Target, the non-heme iron oxygenase ferredoxin subunit from Actinomycetes: MSLLPAAQLADLVEGEPHAVTVGDTDVVLVKIENEIHCIRDLCSHGQVPLSEGDVDLDDCTIECYLHGSAFDLRTGVPTCLPATEPVSIYPTKVEGETVLVELPEQGDNA

Starting binder, an antibody Fv with heavy chain (H:) and light chain (L:), each numbered sequentially: VH: EVQLQQSGPELEKPGASVKISCKASGYSFTSRIMNWVKQSNGKSLEWIGNIVLRSGRTSYNQKFKGRATLTVDKSSSTAYMQLKSLTSEDSAVYYCARPMRRGVQFAYWGQGTTLTVSS VL: DIQMTQSPASLSASVGETVTITCRASKNIEYYLAWYQQKQGKSPQLLVYNANELLEGVPSRFSGSGSGTQFSLKINSLQPEDFGSYYCQHNEDEILTFGGGTKLEIK

A model of the two together, with the target as the first chain:
């Protein structure tokens, strides 16, 4: 697991998806209150970017725009059909003004 | 209540360009995708394309590639469709439309913009 | 692109009759199909989404059915306000297409 810089904290707006590529992984960051959620930027059903969907602040979910699948931002688990498979989530950390994301290492990557 | 307000009727000559606007308003979440639909002779519906409002990413029906350009002004919640090199076959009513919040089919439609192309 | 074949192109019926409009997809679209009603001079209005889900406020005399490639909209006991045009439309992928439409006229 590698802790990589993903975004500046000031660039994150409450409830607005922030798409970024970290290493070779496309992710979306969502700030809700004092937590920053990170989920793979790919709907497990429709194969479209989740960053282009809607965030529900009360449910802490992100909804795929294509068919309306939604995913819990804390767990990556689908909260409604048609998706049945989870989407990867990643731990985040804020150091100073930088948001860091913890990603699995791919073989020998540094 | 979501509302889509389109710009008024257009009268153009062949070879010209036109730009139609669609302003979104309401207390509901704004659709992240705006679609554009052409209706010819009060009958046929054709999907022109869509634009993702946040990123500006577009998808187009092959029939309209190269002639239609979809854009968005995020600060005013206004989407635009530009159609160039007009012919009489472009005479139609043009709608903006967007899905419900869950990304299902088009629940919200603009009032339509009539384009007349005549020599 | 997924082709949507809608039939009939036009239909005449009397108030009180039951009518069925069909829509066929050129490939499996599961249940990602909508039905719209358009009255003369108005914008289309969504009636049914996801093949069989009635939008809030749509009368229960309307029903959608089907999955895969074959779909139907049934209107029981036609009322005067039901006359107009009907369209199916899929959203299985990002490239959307409509059926050719059915004009429902009073006999």
């Amino acid at each position: 697991m590698s802790l990589l810089p993903a975004a500046q904290l000031a660039d994150l707006v409450e409830g607005e998806p922030h798409a970024v590529t970290v290493g070779d992984t496309d992710v979306v960051l969502v700030k809700i209150e004092n937590e920053i959620h990170c989920i793979r930027d790919l709907c497990s059903h429709g194969q479209v970017p989740l960053s282009e969907g809607d965030v529900d602040l009360d449910d802490c979910t992100i909804e795929c725009y294509l068919h309306g699948s939604a995913f819990d931002l804390r767990t990556g688990v689908p909260t409604c059909l048609p998706a049945t498979e989870p989407v990867s989530i990643y731990p985040t950390k804020v150091e100073g003004e930088t948001v860091l994301v913890e990603l699995p290492e791919q073989g020998d990557n540094a | 209540e979501v509302q889509l307000q389109q710009s008024g009727p257009e009268l153009e000559k062949p070879g010209a360009s036109v730009k139609i606007s669609c302003k979104a308003s309401g207390y509901s979440f704004t659709s992240r995708i705006m679609n554009w639909v052409k209706q010819s002779n009060g009958k046929s519906l054709e999907w022109i394309g869509n634009i993702v409002l946040r990123s500006g990413r577009t998808s187009y029906n092959q029939k309209f590639k190269g002639r239609a350009t979809l854009t968005v002004d995020k600060s005013s919640s206004t989407a635009y469709m530009q159609l160039k090199s007009l012919t009489s076959e472009d005479s139609a009513v043009y709608y903006c439309a967007r899905p419900m919040r869950r990304g299902v089919q088009f629940a919200y439609w603009g009032q339509g913009t009539t384009l007349t192309v005549s020599s | 692109d997924i082709q949507m074949t809608q039939s009939p192109a036009s239909l005449s019926a009397s108030v009180g009759e039951t009518v069925t409009i069909t829509c066929r997809a050129s490939k499996n679209i599961e249940y990602y199909l909508a039905w719209y009603q358009q009255k003369q001079g108005k914008s289309p209005q969504l009636l049914v989404y996801n093949a069989n889900e009635l939008l809030e406020g749509v009368p229960s005399r309307f029903s959608g059915s089907g999955s895969g490639t074959q779909f139907s909209l049934k209107i029981n006991s036609l009322q005067p306000e039901d006359f107009g045009s009907y369209y199916c439309q899929h959203n299985e992928d990002e490239i959307l297409t409509f059926g050719g439409g059915t004009k429902l006229e009073i006999k």

Every structure here is a computed model and every verdict on binding is inferred from such models; nothing has been measured.

## Mutant 1: H:V52E

The replacement is H:V52E, in CDR-H2. In the starting design, H:Val52 packs against target Glu52, a small hydrophobic side chain lying against an acidic one.

In the H:V52E variant, the interaction with the target is predicted to be weakened, and the starting design remains the incumbent. The new H:Glu52 has no reliably modelled placement, so its contacts cannot be described. A likely reason is charge: the replacement sets a second carboxylate where the target already presents one, and the two should repel.

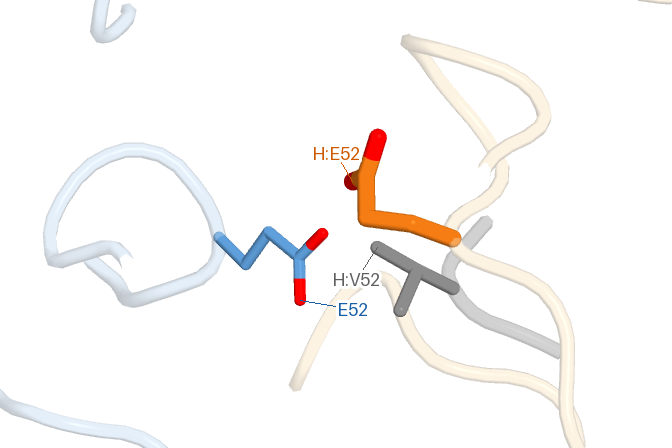
Close-up of H:V52E with target Glu52; the old side chain is gray, the new one orange and the target residue blue. The close-ups each come from a single predicted structure, whose polar contacts are dashed; the text follows the consensus of the predictions, so the two can differ.

## Mutant 2: H:M100R with L:Y32F

Two replacements are made together. H:M100R lies in CDR-H3, where H:Met100 has no steady contact with the target. L:Y32F lies in CDR-L1, where L:Tyr32 hydrogen-bonds to target His45 and packs against target His45, His67 and Pro82.

Within the binder, the paired H:M100R and L:Y32F change is predicted to increase its affinity for the target, and this mutant becomes the incumbent. H:Arg100 still makes no steady contact. L:Phe32 gives up the hydroxyl and its hydrogen bond but keeps its ring against target His45 and His67, while the packing on Pro82 drops out. Elsewhere, H:Arg57 loses a hydrogen bond to target Tyr65, and H:Arg102 loses its backbone hydrogen bond to target Glu63. The listed contacts mostly shrink, so they do not explain the gain, and the two replacements cannot be credited separately.

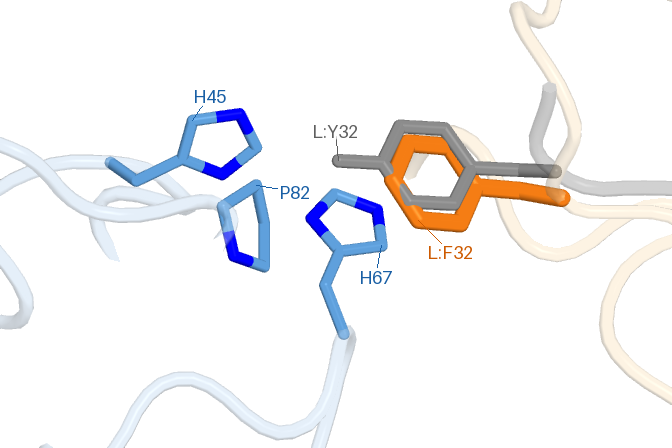
Close-up of L:Y32F with target His45, His67 and Pro82.

## Mutant 3: H:T30R with L:N91Y

H:T30R is in CDR-H1, where H:Thr30 makes only marginal contact with target Asp54. L:N91Y is in CDR-L3, where L:Asn91 is bonded twice: its side chain hydrogen-bonds to the backbone of target Leu66, and its own backbone hydrogen-bonds to target His67.

Note on H:T30R with L:N91Y: predicted binding goes down, and the incumbent stands. H:Arg30 does gain contacts, packing against target Asp54 and hydrogen-bonding to the backbone of target Val55. L:Tyr91 retains the backbone bond to target His67 but not the side-chain bond to Leu66. Further off, H:Arg102 exchanges a salt bridge with target Glu63 for a backbone hydrogen bond to it, and H:Val104 no longer packs against target Tyr65. Losing the amide of L:Asn91 may contribute to the decline, though the pairing leaves this unproven.

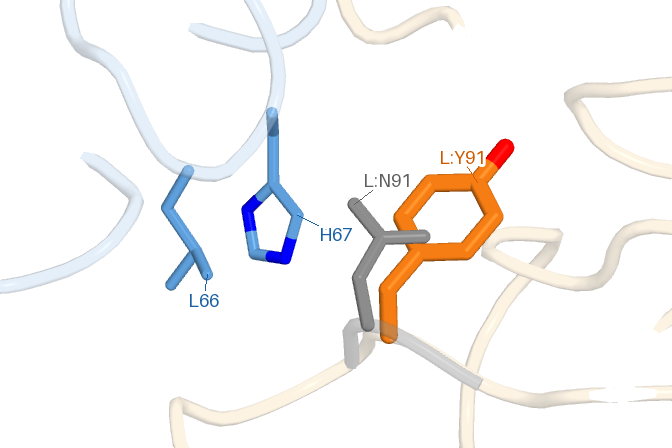
Close-up of L:N91Y with target Leu66 and His67.

## Mutant 4: L:Y31W

The replacement is L:Y31W in CDR-L1. L:Tyr31 sits at the rim of the interface, just grazing target Pro82.

Predicted affinity for the target after L:Y31W: essentially unchanged, so the incumbent is kept. The larger indole of L:Trp31 now packs against target Pro82, a reasonable pairing of an aromatic ring with a nonpolar residue. The added contact evidently brings no clear predicted benefit; the position appears tolerant rather than decisive.

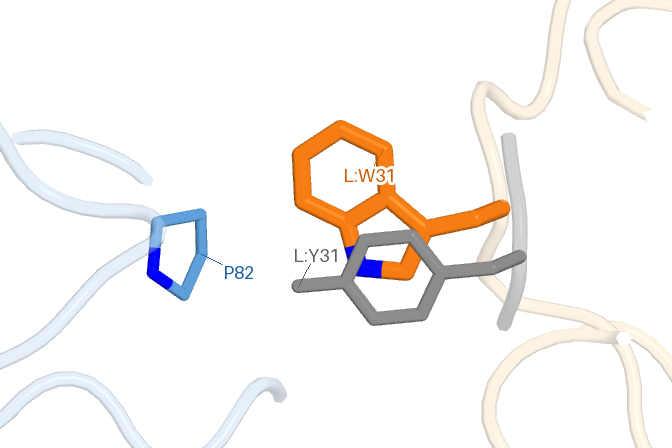
Close-up of L:Y31W with target Pro82.

## Mutant 5: H:S28K with H:L53T

Again two replacements are made at once. H:S28K is in CDR-H1 and H:L53T in CDR-H2; neither H:Ser28 nor H:Leu53 has a steady contact with the target.

When H:S28K and H:L53T are modelled together, the complex with the target is predicted to be stabilized, and the pair is carried forward in a new incumbent. H:Lys28 comes just within reach of target Glu16, while H:Thr53 still touches nothing steadily. H:Arg102 regains its backbone hydrogen bond to target Glu63 but loses its salt bridge with that residue, and H:Val104 loses its packing on target Tyr65. Opposite charges at H:Lys28 and target Glu16 may help, but the contact is slight, and the share due to each replacement is unknown.

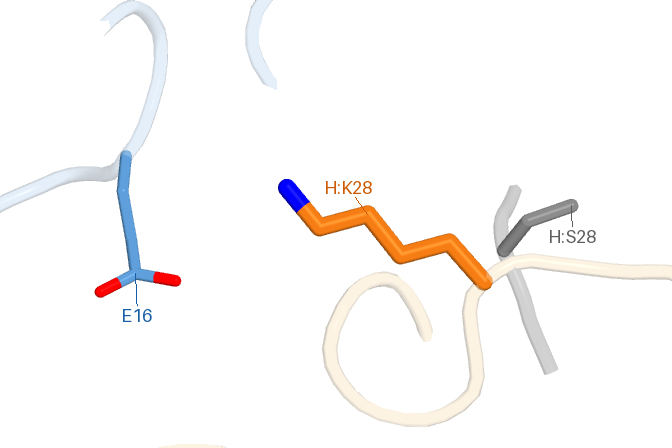
Close-up of H:S28K with target Glu16.

## Mutant 6: H:T30R with H:R57K

H:T30R returns in CDR-H1, this time with H:R57K in CDR-H2. In the incumbent, H:Thr30 lies at the edge of target Glu16, and H:Arg57 both packs against target Glu52 and forms a salt bridge with it.

The H:T30R and H:R57K form of the binder is predicted to grip the target less tightly, and the incumbent is retained. This is not for want of local contacts: H:Arg30 packs against target Glu16 and forms a salt bridge with it, and H:Lys57 preserves both the packing and the salt bridge at target Glu52. Other contacts shift, however. H:Arg102 loses its backbone hydrogen bond to target Glu63, H:Val104 moves its packing from target Leu66 to Tyr65, and L:Phe32 no longer packs against target His45. The contacts at the replaced positions do not explain the result, and neither replacement can be singled out.

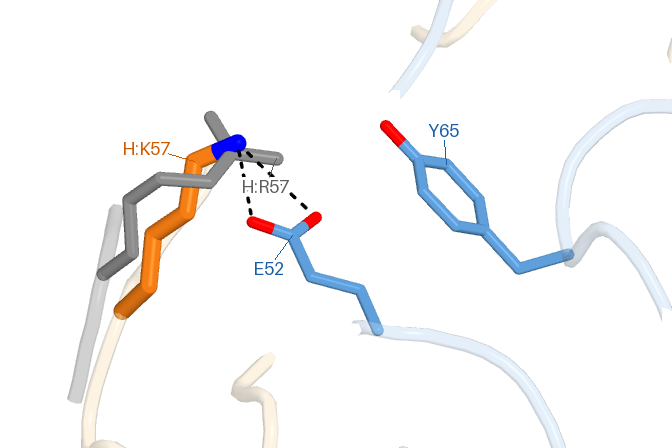
Close-up of H:R57K with target Glu52 and Tyr65.

## Mutant 7: H:R57L

Here H:R57L stands alone. H:Arg57 is the CDR-H2 residue that packs against target Glu52 and pairs with its charge.

In the H:R57L variant, the interaction with the target is predicted to be greatly weakened, and the incumbent is unchanged. H:Leu57 cannot be placed reliably, so no new contacts can be assigned. The probable reason is that leucine is uncharged and cannot replace the salt bridge to target Glu52.

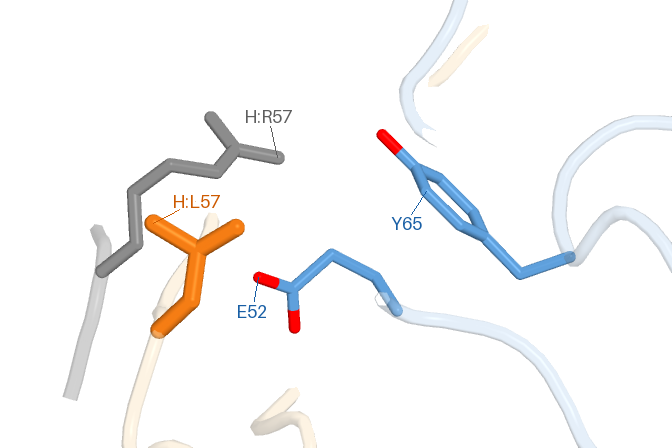
Close-up of H:R57L with target Glu52 and Tyr65.

## Mutant 8: H:R57F

The same position receives an aromatic residue in H:R57F. The contacts at stake are again the packing and salt bridge between H:Arg57 and target Glu52.

Within the binder, the H:R57F change is predicted to decrease its affinity for the target by a large margin, and the incumbent stays. H:Phe57, too, lacks a dependable modelled position. Like leucine, phenylalanine offers bulk without positive charge, which suggests that bulk alone does not suffice beside target Glu52.

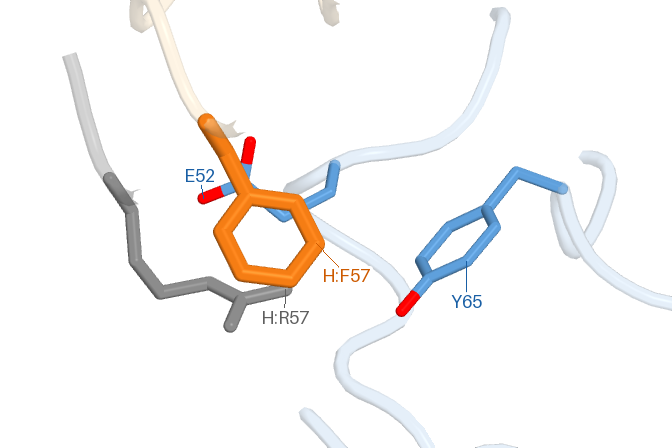
Close-up of H:R57F with target Glu52 and Tyr65.

## Mutant 9: H:R32E

The replacement is H:R32E in CDR-H1. H:Arg32 packs against target Asp54 and forms a salt bridge with it.

Note on H:R32E: predicted binding goes down, leaving the incumbent in place. H:Glu32 holds no steady contact with the target. H:Arg102 picks up a salt bridge with target Glu63, but H:Arg57 loses its packing on target Glu52 and L:Phe32 its packing on target Pro82. Reversing the charge most likely turns attraction to target Asp54 into repulsion.

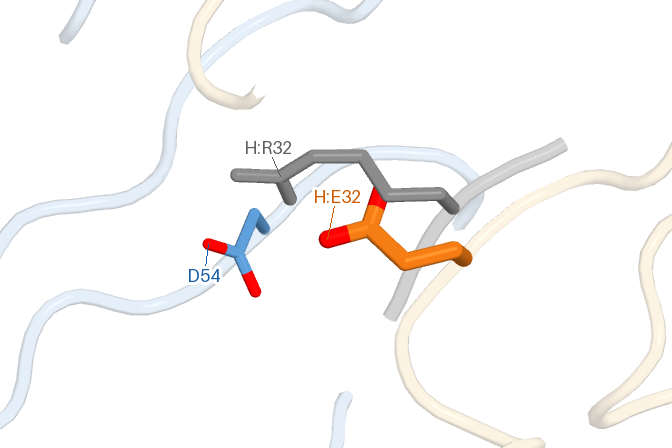
Close-up of H:R32E with target Asp54.

## Mutant 10: H:S31D

The neighboring CDR-H1 position is changed by H:S31D. H:Ser31 is small and neutral, and makes only slight contact with target Asp54.

Predicted affinity for the target after H:S31D: reduced, with the incumbent again retained. H:Asp31 places a negative charge close to that of target Asp54. Repulsion between the two carboxylates is the simplest explanation.

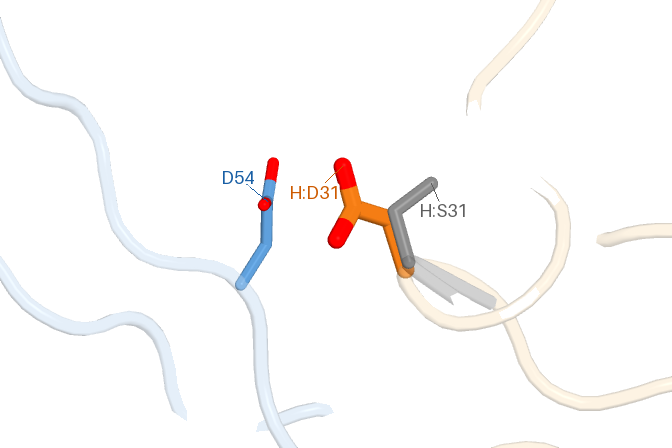
Close-up of H:S31D with target Asp54.

## Mutant 11: H:V104I

The replacement is H:V104I, in CDR-H3. H:Val104 packs against target Leu66.

When H:V104I is modelled, the complex with the target is predicted to be stabilized, and this mutant becomes the incumbent. H:Ile104 packs against both target Tyr65 and Leu66, and a backbone-to-backbone hydrogen bond forms with Tyr65. H:Arg57 also gains a hydrogen bond to target Tyr65. Isoleucine's extra methylene group probably helps by widening the hydrophobic contact.

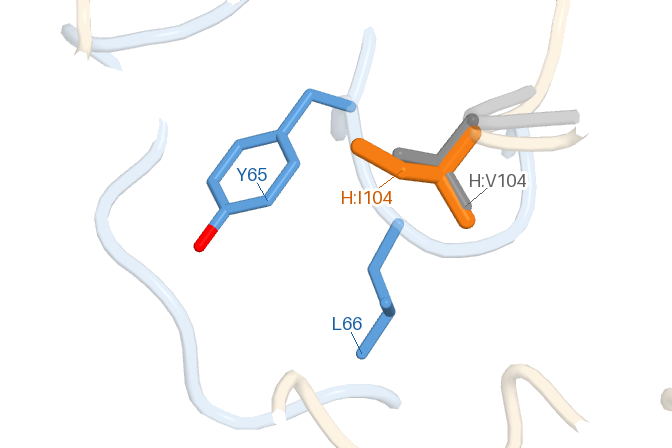
Close-up of H:V104I with target Tyr65 and Leu66.

## Mutant 12: L:E92D

L:E92D shortens an acidic side chain in CDR-L3. L:Glu92 meets the target through its backbone, which hydrogen-bonds to target His67.

The L:E92D form of the binder is predicted to grip the target less tightly, and the incumbent is kept. L:Asp92 makes the same backbone hydrogen bond. Elsewhere, H:Arg32 gains a salt bridge with target Glu63 and H:Arg102 packs against that residue, while H:Arg57 loses its packing on target Glu52. Charge is conserved and the direct contact survives, so the contacts offer no clear reason for the decline.

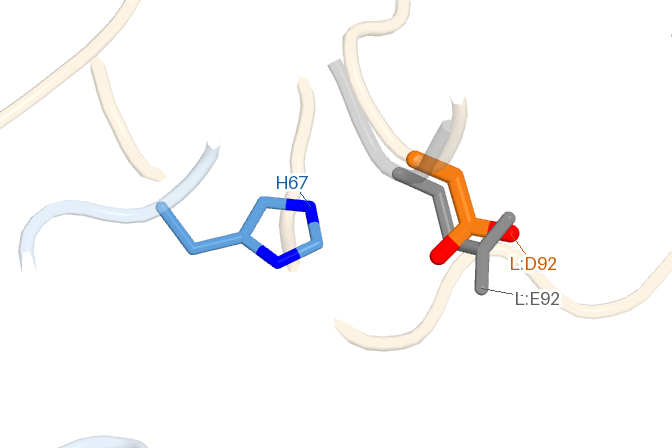
Close-up of L:E92D with target His67.

## Mutant 13: H:V52F

CDR-H2 position 52 is revisited with H:V52F. H:Val52 still packs against target Glu52.

In the H:V52F variant, the interaction with the target is predicted to be strengthened, and the mutant is adopted as the incumbent. H:Phe52 packs against target Glu52 and also reaches target Tyr65. Salt bridges appear from H:Arg32 to target Glu63 and from H:Arg101 to target Asp56, and H:Ser55 hydrogen-bonds to target Glu52. In exchange, H:Ile104 loses its hydrogen bond and packing with target Tyr65. The larger aromatic surface beside Tyr65 is a plausible source of the gain.

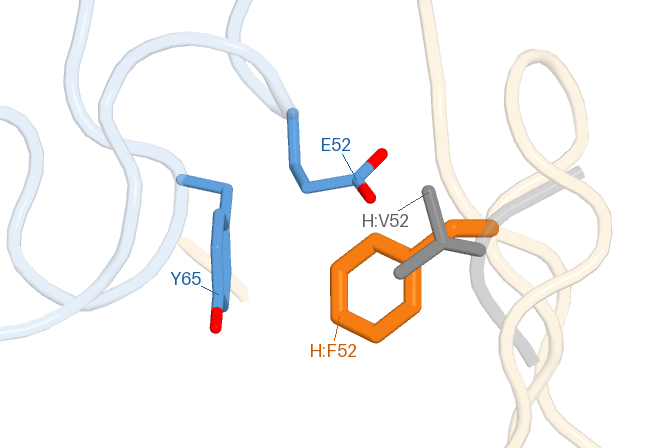
Close-up of H:V52F with target Glu52 and Tyr65.

## Mutant 14: L:F32S with L:D93V

L:F32S is in CDR-L1, where L:Phe32 packs against target His45, His67 and Pro82. It is combined with L:D93V in CDR-L3, where L:Asp93 makes only fringe contact with target Leu66.

Within the binder, the paired L:F32S and L:D93V change is predicted to decrease its affinity for the target, so the incumbent persists. L:Ser32 retains only a trace of contact with target His67, and L:Val93 touches Leu66 as lightly as before. H:Ile104 recovers its backbone hydrogen bond and packing with target Tyr65. Loss of the aromatic ring at L:32 is the likelier cause, though the pair does not isolate it.

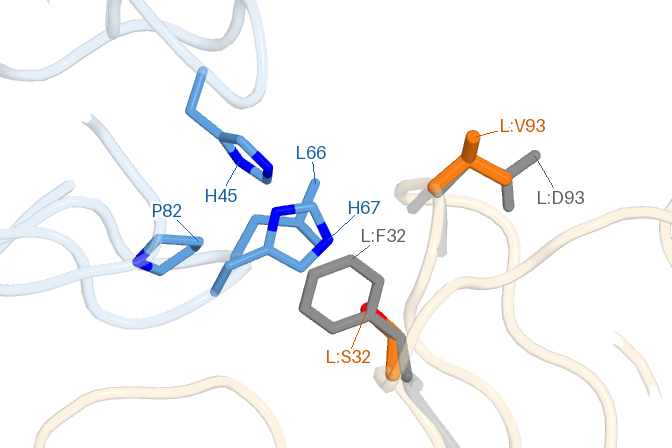
Close-up of L:F32S and L:D93V with target His45, Leu66, His67 and Pro82.

## Mutant 15: H:M34I

The replacement is H:M34I, in CDR-H1. H:Met34 has no steady contact with the target.

Note on H:M34I: predicted binding stays about where it was, and the incumbent is not replaced. H:Ile34 likewise makes no steady contact. One hydrophobic residue takes the place of another away from the target, which fits the neutral result.

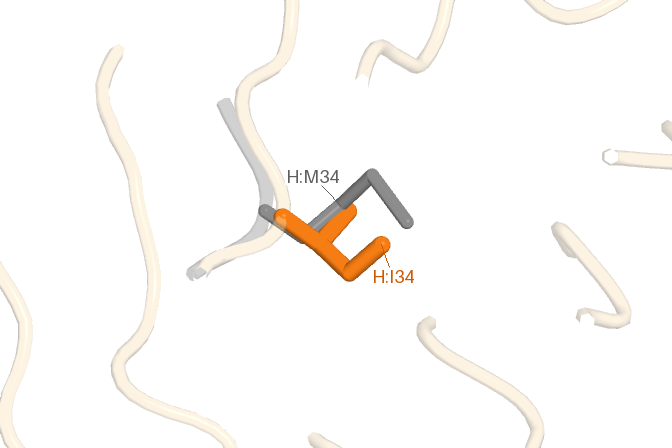
Close-up of H:M34I, with no target residue close enough to be drawn.

## Overall best design

The best design is the H:V52F mutant, which also carries H:M100R, L:Y32F, H:S28K, H:L53T and H:V104I. It is predicted to bind far better than the starting design.

Final binder sequence: VH: EVQLQQSGPELEKPGASVKISCKASGYKFTSRIMNWVKQSNGKSLEWIGNIFTRSGRTSYNQKFKGRATLTVDKSSSTAYMQLKSLTSEDSAVYYCARPRRRGIQFAYWGQGTTLTVSS VL: DIQMTQSPASLSASVGETVTITCRASKNIEYFLAWYQQKQGKSPQLLVYNANELLEGVPSRFSGSGSGTQFSLKINSLQPEDFGSYYCQHNEDEILTFGGGTKLEIK

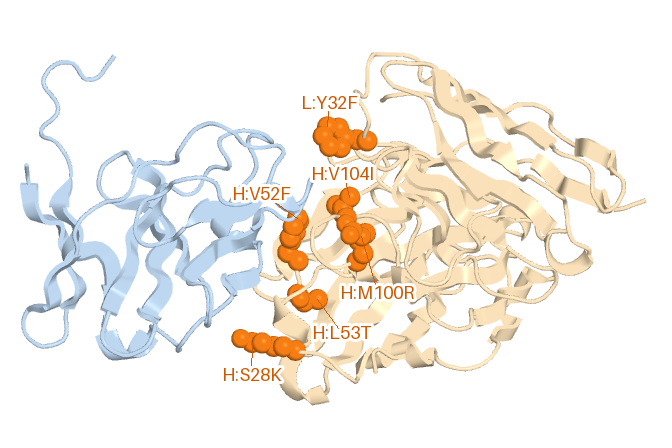
The whole final complex, with the target in pale blue, the binder in pale orange and the side chains that differ from the start as orange spheres.

## What this target wants from a binder

The predictions favor positive charge against the target's acidic surface. H:Arg32 serves target Asp54 and Glu63, and H:Arg57 serves target Glu52. Uncharged replacements at H:57 are the most damaging seen; lysine there keeps the salt bridge but is tested only alongside H:T30R, so its merit is open. H:Arg54, H:Arg101 and H:Arg102 also contact the target in the final model, but they are never varied.

Added acids are best avoided at H:31, H:32 and H:52, where each is predicted to weaken binding. Hydrophobic bulk suits two places near target Tyr65 and Leu66: phenylalanine at H:52 and isoleucine at H:104.

On the light chain, an aromatic ring at L:32 appears to suit target His45, His67 and Pro82, and phenylalanine can stand in for tyrosine, although both tests there involve a second replacement. Asparagine at L:91 and glutamate at L:92 are the safer choices, the former with doubt because its only test is paired, the latter without a clear structural reason.

New contacts alone are not a dependable guide. Arginine at H:30 gains them twice, yet both mutants carrying it, each with a partner replacement, are predicted to bind less well; tryptophan at L:31 gains packing with no clear effect.